Engineer: The surface to cover is a patch of helices and loops on Lsai_1036, a UPF0125 protein from Legionellaceae, and the binder is a nanobody.

The target sequence is: MIKVEVVYVPVTKAVVHRALDLKPGATVSDALHASEIYEIHPETRGYSVGIFSKQVSLAHVLKEGDRIEIYRPLILDPKESRRKKANVLSEKNKI

The starting nanobody is: QVQLAETGGGLVQPGGARTLSCAASESISSISILGWYRQAPGKPRELVAEIAIGGRQYYGDSLKGRFTISRDNAANTVNLQMNNLAPEDTALYYCNALVDDGGQIYDYWGQGTQVTVSS

The two are predicted to dock like this:
Amino acid sequence: MIKVEVVYVPVTKAVVHRALDLKPGATVSDALHASEIYEIHPETRGYSVGIFSKQVSLAHVLKEGDRIEIYRPLILDPKESRRKKANVLSEKNKI
Amino acid sequence: QVQLAETGGGLVQPGGARTLSCAASESISSISILGWYRQAPGKPRELVAEIAIGGRQYYGDSLKGRFTISRDNAANTVNLQMNNLAPEDTALYYCNALVDDGGQIYDYWGQGTQVTVSS
């Protein structure tokens, strides 16, 4: 078994951090499935992913100790900024 | 850009079977994950089945043993065989594709096809 992590920082909630035990040869897509991140945080479907700050593909083969980071796209909505500007830069620093 | 078109929905009697098909505008051999999702009124969209690169299949927990996903590369379709349908399977069924292009992930959805299981 290899030990890997999935990490995601939602806009309005605490950091999601899932530790997983996977079979050798497991891919990023296998880890995302095992983490249930797409079901718990459906907004992450279609987000880019990386390992150690380098973007990787869903077919990327994992190694012991890999940390899969789900990258939130930065999008500002000017209309909503007038009403909800406290939320504009609420992301945390972890990728 | 991938466009997805679902077919095969409609009215079905309890215990019945139905096959949904999703035609893609691009070759499905290049699509990283193909899947089916469903959404019943008042419920969140949920995974029904998906098939990843390499052929590994995943199914939603509530659907064990009744549904089968397959891809047909010659027809350029992904299909969902549904057996032993019950009223709780009534939902709008969506085809989905995740395309991984050099590390950029693109998420494409069809418009959905309604499956209604009569009570």

Analyst: All the structures and binding effects here come from computation rather than measurement. Numbering runs sequentially along each chain, without an antibody scheme. Each mutant is compared with the template, meaning the best design so far.

Engineer: What does L98G in CDR3 do?

Analyst: It ranks lower. Neither the starting nanobody nor this mutant can be placed reliably on the target, so contacts offer no explanation. Leu98 stays.

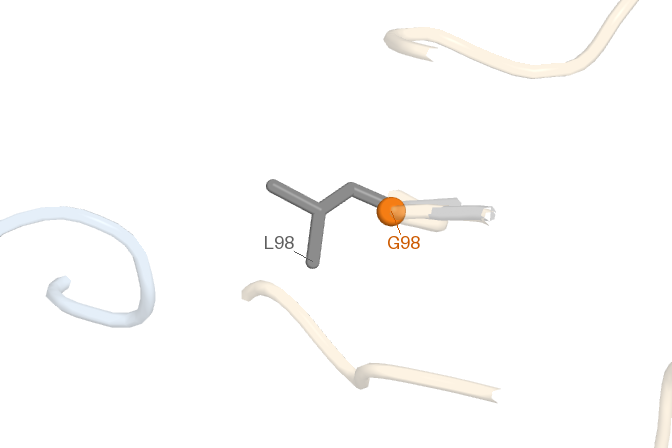
L98G, with the old binder overlaid on the new pose; in close-ups the old side chain is gray, the new one orange and any target residues blue. Throughout, dashed lines are the polar contacts of just the one model drawn; the text goes by what most predictions agree on, which may be fewer bonds.

Engineer: And I33N, in CDR1?

Analyst: That mutant ranks far higher and becomes the template. The nanobody now has a well-defined placement, with its Asn33 hydrogen-bonding to target Ser29. An amide can pair with a serine hydroxyl as isoleucine cannot, which plausibly helps fix the orientation.

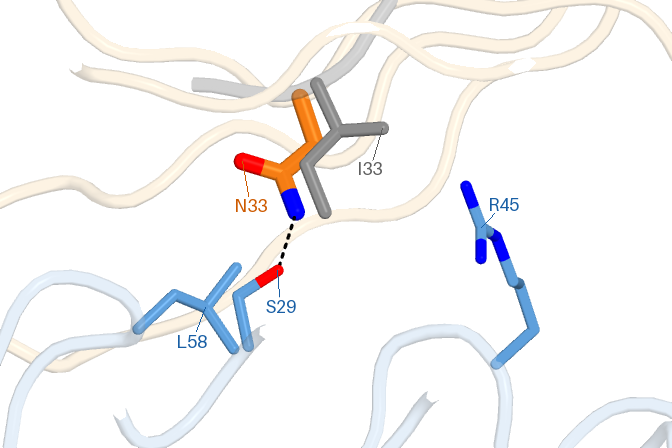
I33N with target Ser29, Arg45 and Leu58.

Engineer: How does Y58L in CDR2 compare with that template?

Analyst: It ranks far lower. The binder's Tyr58 hydrogen-bonds to target Ser29 and Asp30, including the Asp30 backbone, and rests against Asp30 and His33. With leucine, the placement becomes uncertain. This polar helix probably needs the hydroxyl, the flat ring or both.

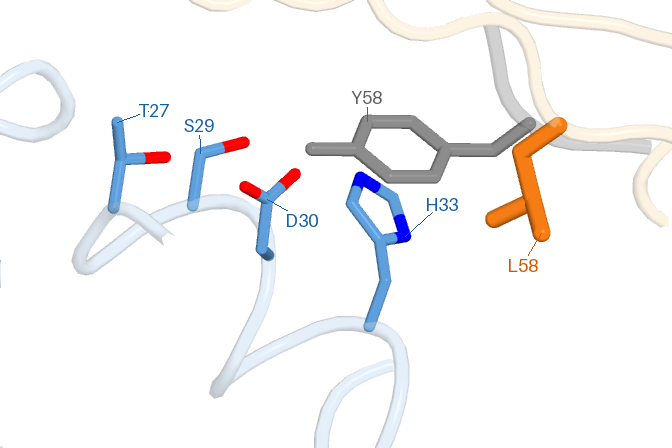
Y58L with target Thr27, Ser29, Asp30 and His33.

Engineer: What about D100I in CDR3?

Analyst: Far lower too, with no dependable docking. The binder's Asp100 lies against target Ser57 and Leu58 and hydrogen-bonds to the Leu58 backbone. An isoleucine side chain cannot make that bond, which suggests that polarity matters here even beside a hydrophobic target residue.

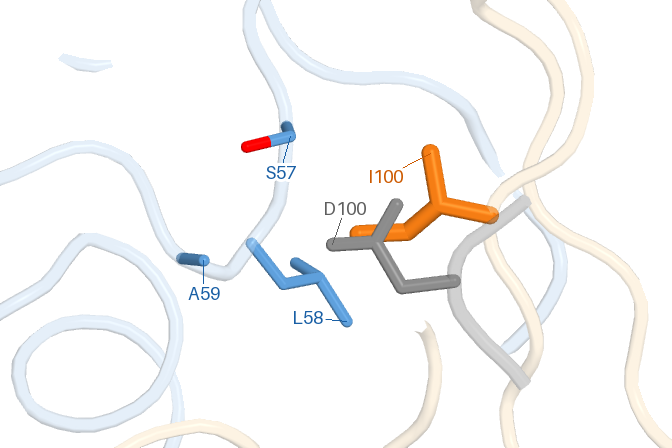
D100I with target Ser57, Leu58 and Ala59.

Engineer: Further along CDR3, how does I105T fare?

Analyst: It ranks lower. Ile105 touches target Gly46, Tyr47, Ser48 and Leu58. Threonine keeps the Leu58 contact and hydrogen-bonds to the backbone of Gly46 and Tyr47, but the binder moves and its Leu98 leaves target Tyr38. The new bonds apparently don't repay the lost packing.

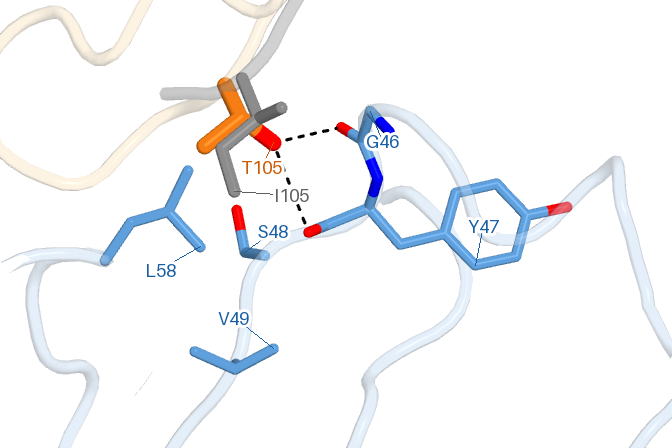
I105T with target Gly46, Tyr47, Ser48, Val49 and Leu58.

Engineer: What happens with I53L in CDR2?

Analyst: The ranking is about level, so the template keeps Ile53. Isoleucine touches target Ala59, whereas leucine finds no lasting partner. That contact seems to contribute little.

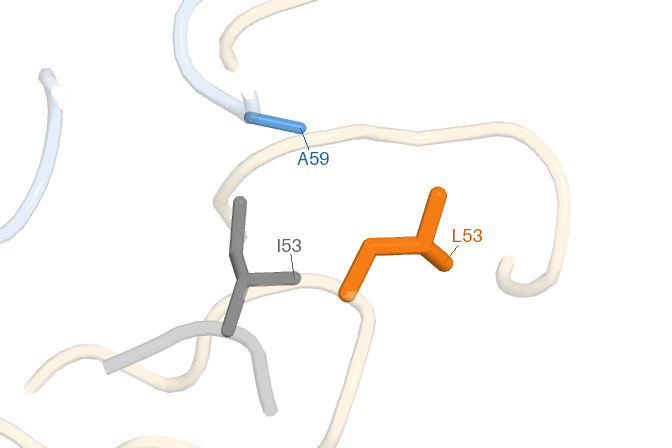
I53L with target Ala59.

Engineer: And Q104N in CDR3?

Analyst: It ranks about the same and isn't kept. Gln104 hydrogen-bonds to target Ser48, and the shorter asparagine bonds to target Gln55 instead. The binder also shifts, and its Glu50 stops resting against target His33. One polar contact may be standing in for another.

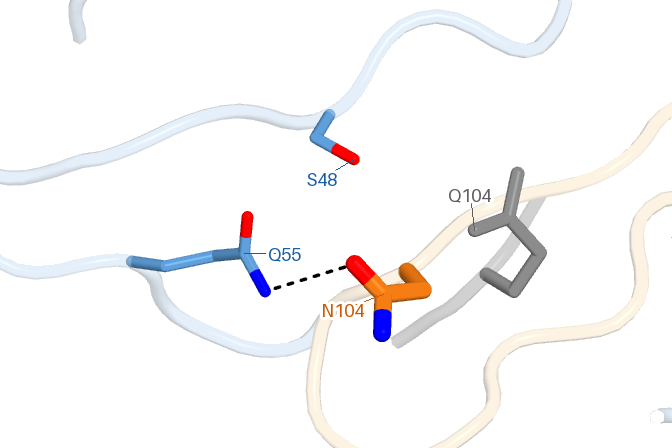
Q104N with target Ser48 and Gln55.

Engineer: Where does N96Q, at the start of CDR3, land?

Analyst: Lower than the template. Both amides hydrogen-bond to target Arg45, so the contacts don't account for the difference. The longer glutamine may fit the space less comfortably.

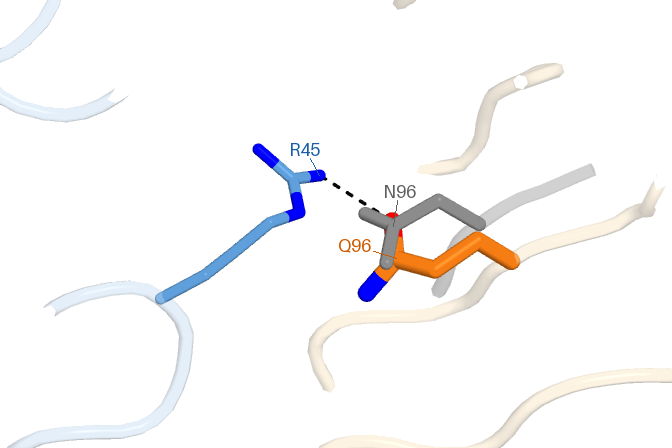
N96Q with target Arg45.

Engineer: What comes of D101I in the same loop?

Analyst: Its rank is essentially unchanged, and Asp101 stays. Neither side chain holds a consistent contact with the target in this comparison. Elsewhere, the binder's Tyr58 gains packing against target Ser29, while its Leu98 loses target Tyr38.

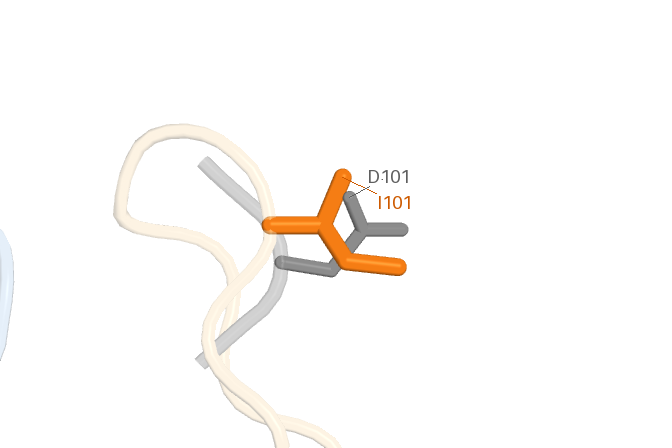
D101I in the binder's CDR3.

Engineer: And next door, G102T?

Analyst: That one ranks lower. Glycine and threonine both merely graze target Gln55, which leaves the result unexplained. Glycine allows backbone angles that a branched residue resists, so the cost may lie in the loop's shape.

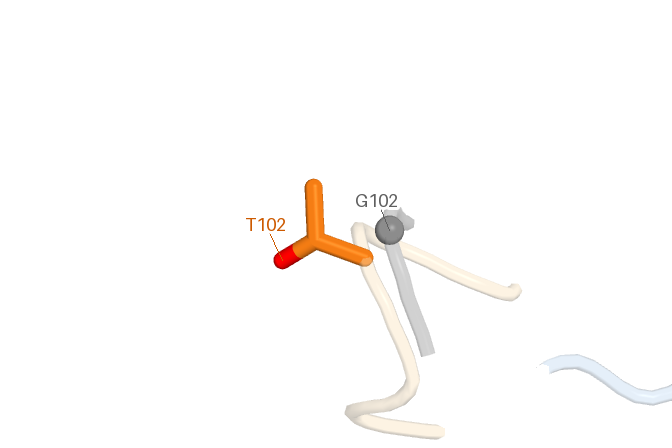
G102T in the binder's CDR3.

Engineer: What does I105F do?

Analyst: It ranks higher and joins I33N in the template. Like isoleucine, phenylalanine contacts target Gly46, Ser48 and Leu58, but it trades Tyr47 for Val49 and Ser57. The binder's Ile53 also reaches target Leu58, although its Glu50 lets go of target His33. Taken with the threonine result, this suggests that these target loops favor a broad hydrophobic side chain that spans them.

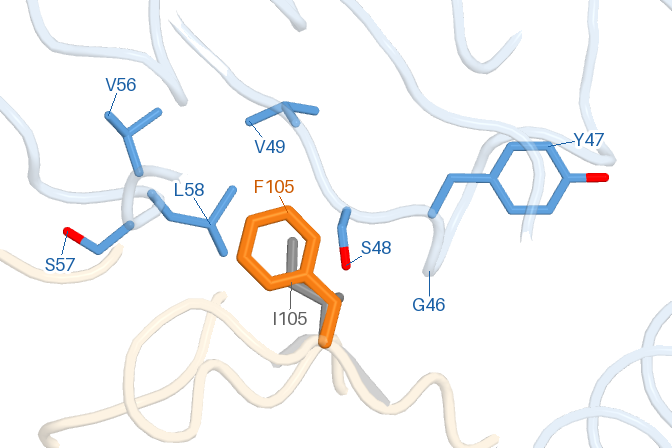
I105F, with the old binder overlaid on the new pose, beside target Gly46 to Val49 and Val56 to Leu58.

Engineer: On that template, how does G103S in CDR3 do?

Analyst: It ranks lower. The backbone hydrogen bond to target Gln55 survives, but the binder repositions and its Tyr58 loses the bond to target Ser29. Serine may restrict a turn that helps seat the nanobody.

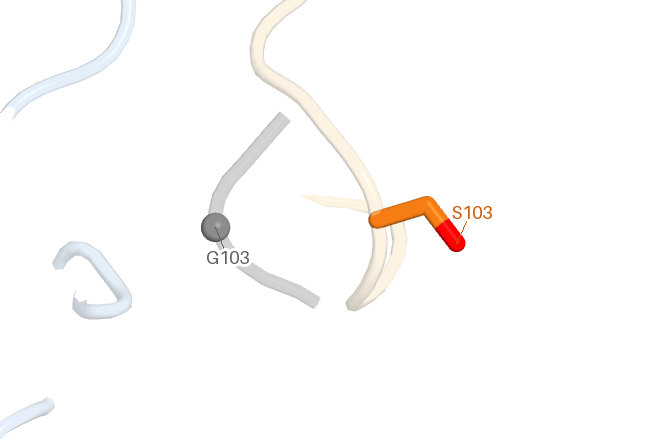
G103S, with the old binder overlaid on the new pose.

Engineer: What about S29F, in the binder's own CDR1?

Analyst: This mutant ranks higher and is the new template. Neither serine nor phenylalanine consistently touches the target, so the effect looks indirect. In the shifted pose, binder Glu50 regains its hydrogen bond and packing with target His33, and binder Tyr58 settles against target Ser29. In exchange, target Arg45 loses its hydrogen bond to binder Tyr37 and its salt bridge to binder Asp107, and binder Ile53 leaves target Leu58. It isn't clear why that trade is favorable.

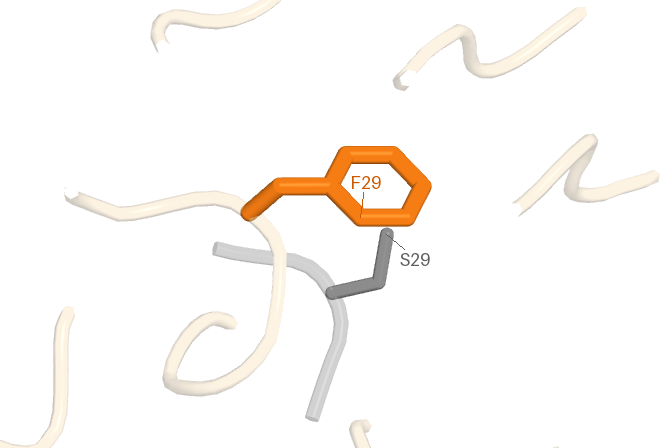
S29F, with the old binder overlaid on the new pose.

Engineer: With Phe29 in place, what does G103S give?

Analyst: Again a lower rank. Here the Gly103 backbone hydrogen-bonds to target Ser48 and Gln55, and serine retains only the bond to Gln55. Losing on both templates supports the idea that glycine suits the backbone shape here.

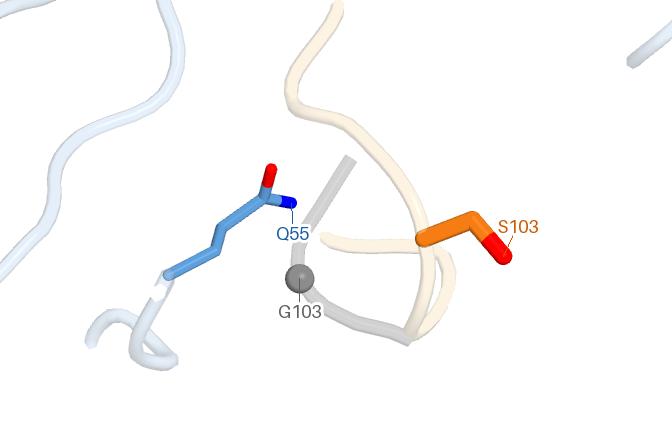
G103S with target Gln55, the old binder overlaid on the new pose.

Engineer: How about A52I in CDR2?

Analyst: It ranks lower. Ala52 only brushes target Ser29, and isoleucine presses against it. However, binder Tyr58 loses its hold on that serine and its bond to the target's Asp30 backbone. Binder Tyr37 and Asp107 reconnect with target Arg45, apparently without making up the loss. The extra bulk probably crowds Tyr58 out of position.

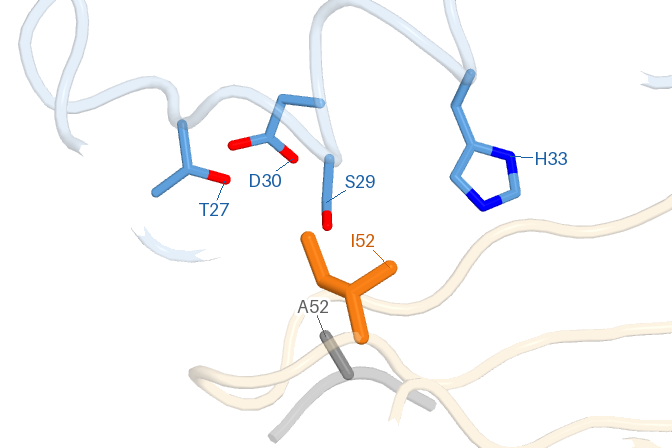
A52I with target Thr27, Ser29, Asp30 and His33.

Engineer: And Y106H in CDR3?

Analyst: Histidine ranks far lower. Tyr106 lies against target Lys85, while the smaller ring makes no sustained contact. Binder Glu50 also loses target His33, and the Phe105 backbone loses its bond to target Ser48, although binder Tyr37 gains one to target Arg45. Tyrosine may both cover the lysine's hydrocarbon stretch and brace CDR3.

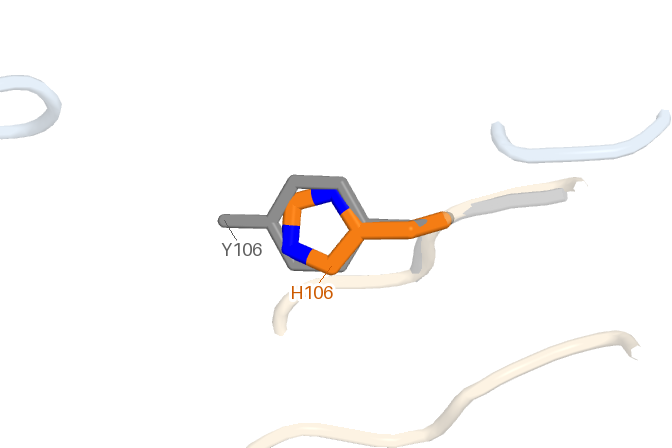
Y106H, with the old binder overlaid on the new pose.

Engineer: What is the result for V99L, also in CDR3?

Analyst: Roughly a tie, so Val99 remains. Valine has no regular target partner, and leucine just skims target Val88 and Leu89. Binder Gln3, Ser27 and Ile31 pick up contacts with target Leu89, Asn93 and Lys92, respectively, but these additions near the target's C-terminus bring no clear predicted benefit.

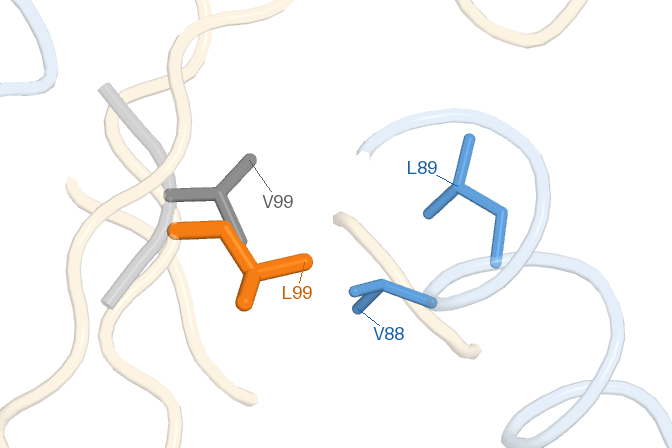
V99L with target Val88 and Leu89.

Engineer: And its neighbor, with L98D?

Analyst: That ranks far lower, and the binder no longer has a trustworthy placement. Leu98 nestles against target Tyr38, Arg45 and Leu58. Aspartate might look like a partner for the arginine, but it likely buries a charge where hydrophobic packing is needed. Glycine, which ranks lower on the starting design, also removes that nonpolar bulk.

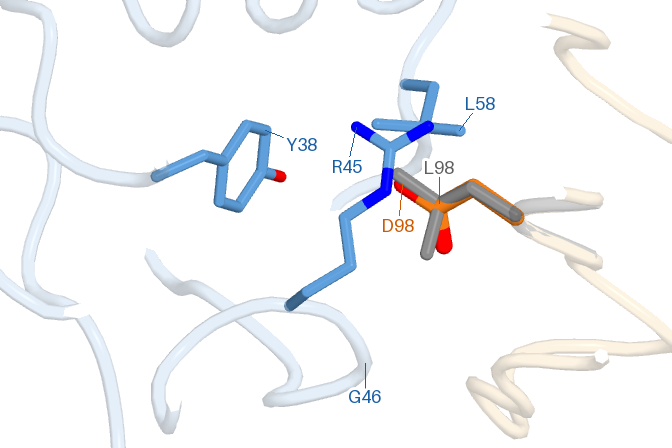
L98D overlaid on the earlier design's pose, with target Tyr38, Arg45, Gly46 and Leu58.

Engineer: Which design comes out best overall?

Analyst: S29F/I33N/I105F, which ranks far higher than the start and has a confidently predicted interface. Its sequence is: QVQLAETGGGLVQPGGARTLSCAASESIFSISNLGWYRQAPGKPRELVAEIAIGGRQYYGDSLKGRFTISRDNAANTVNLQMNNLAPEDTALYYCNALVDDGGQFYDYWGQGTQVTVSS

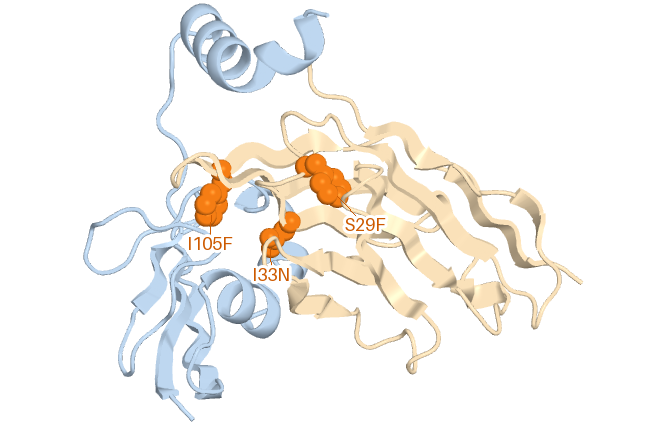
The final complex, with the target pale blue, the binder pale orange and the S29F/I33N/I105F side chains as orange spheres.

Engineer: So what does this target want from a binder?

Analyst: At the target helix bearing Ser29, Asp30 and His33, the predictions favor hydrogen-bonding partners: the binder's Asn33 and Tyr58, with a small Ala52 leaving room. In the final model, binder Arg56 forms a salt bridge with target Asp30, and binder Glu50 forms one with target Arg45.

Around target Leu58 and the loop from Arg45 to Val49, they favor hydrophobic bulk from binder Leu98 and Phe105, flanked by short polar side chains at Asn96 and Asp100. Binder Tyr106 covers target Lys85. The binder's Gly102, Gly103 and Phe29 are preferred too, possibly for their effects on loop shape and pose.

The predictions argue against putting charge at binder position 98, shrinking 98 or 105, replacing the tyrosines at 58 and 106, making 100 hydrophobic, or enlarging 52, 96, 102 or 103. The mutations at 53, 99, 101 and 104 make little difference. A new contact isn't expected to strengthen binding if it displaces one of the apparent anchors.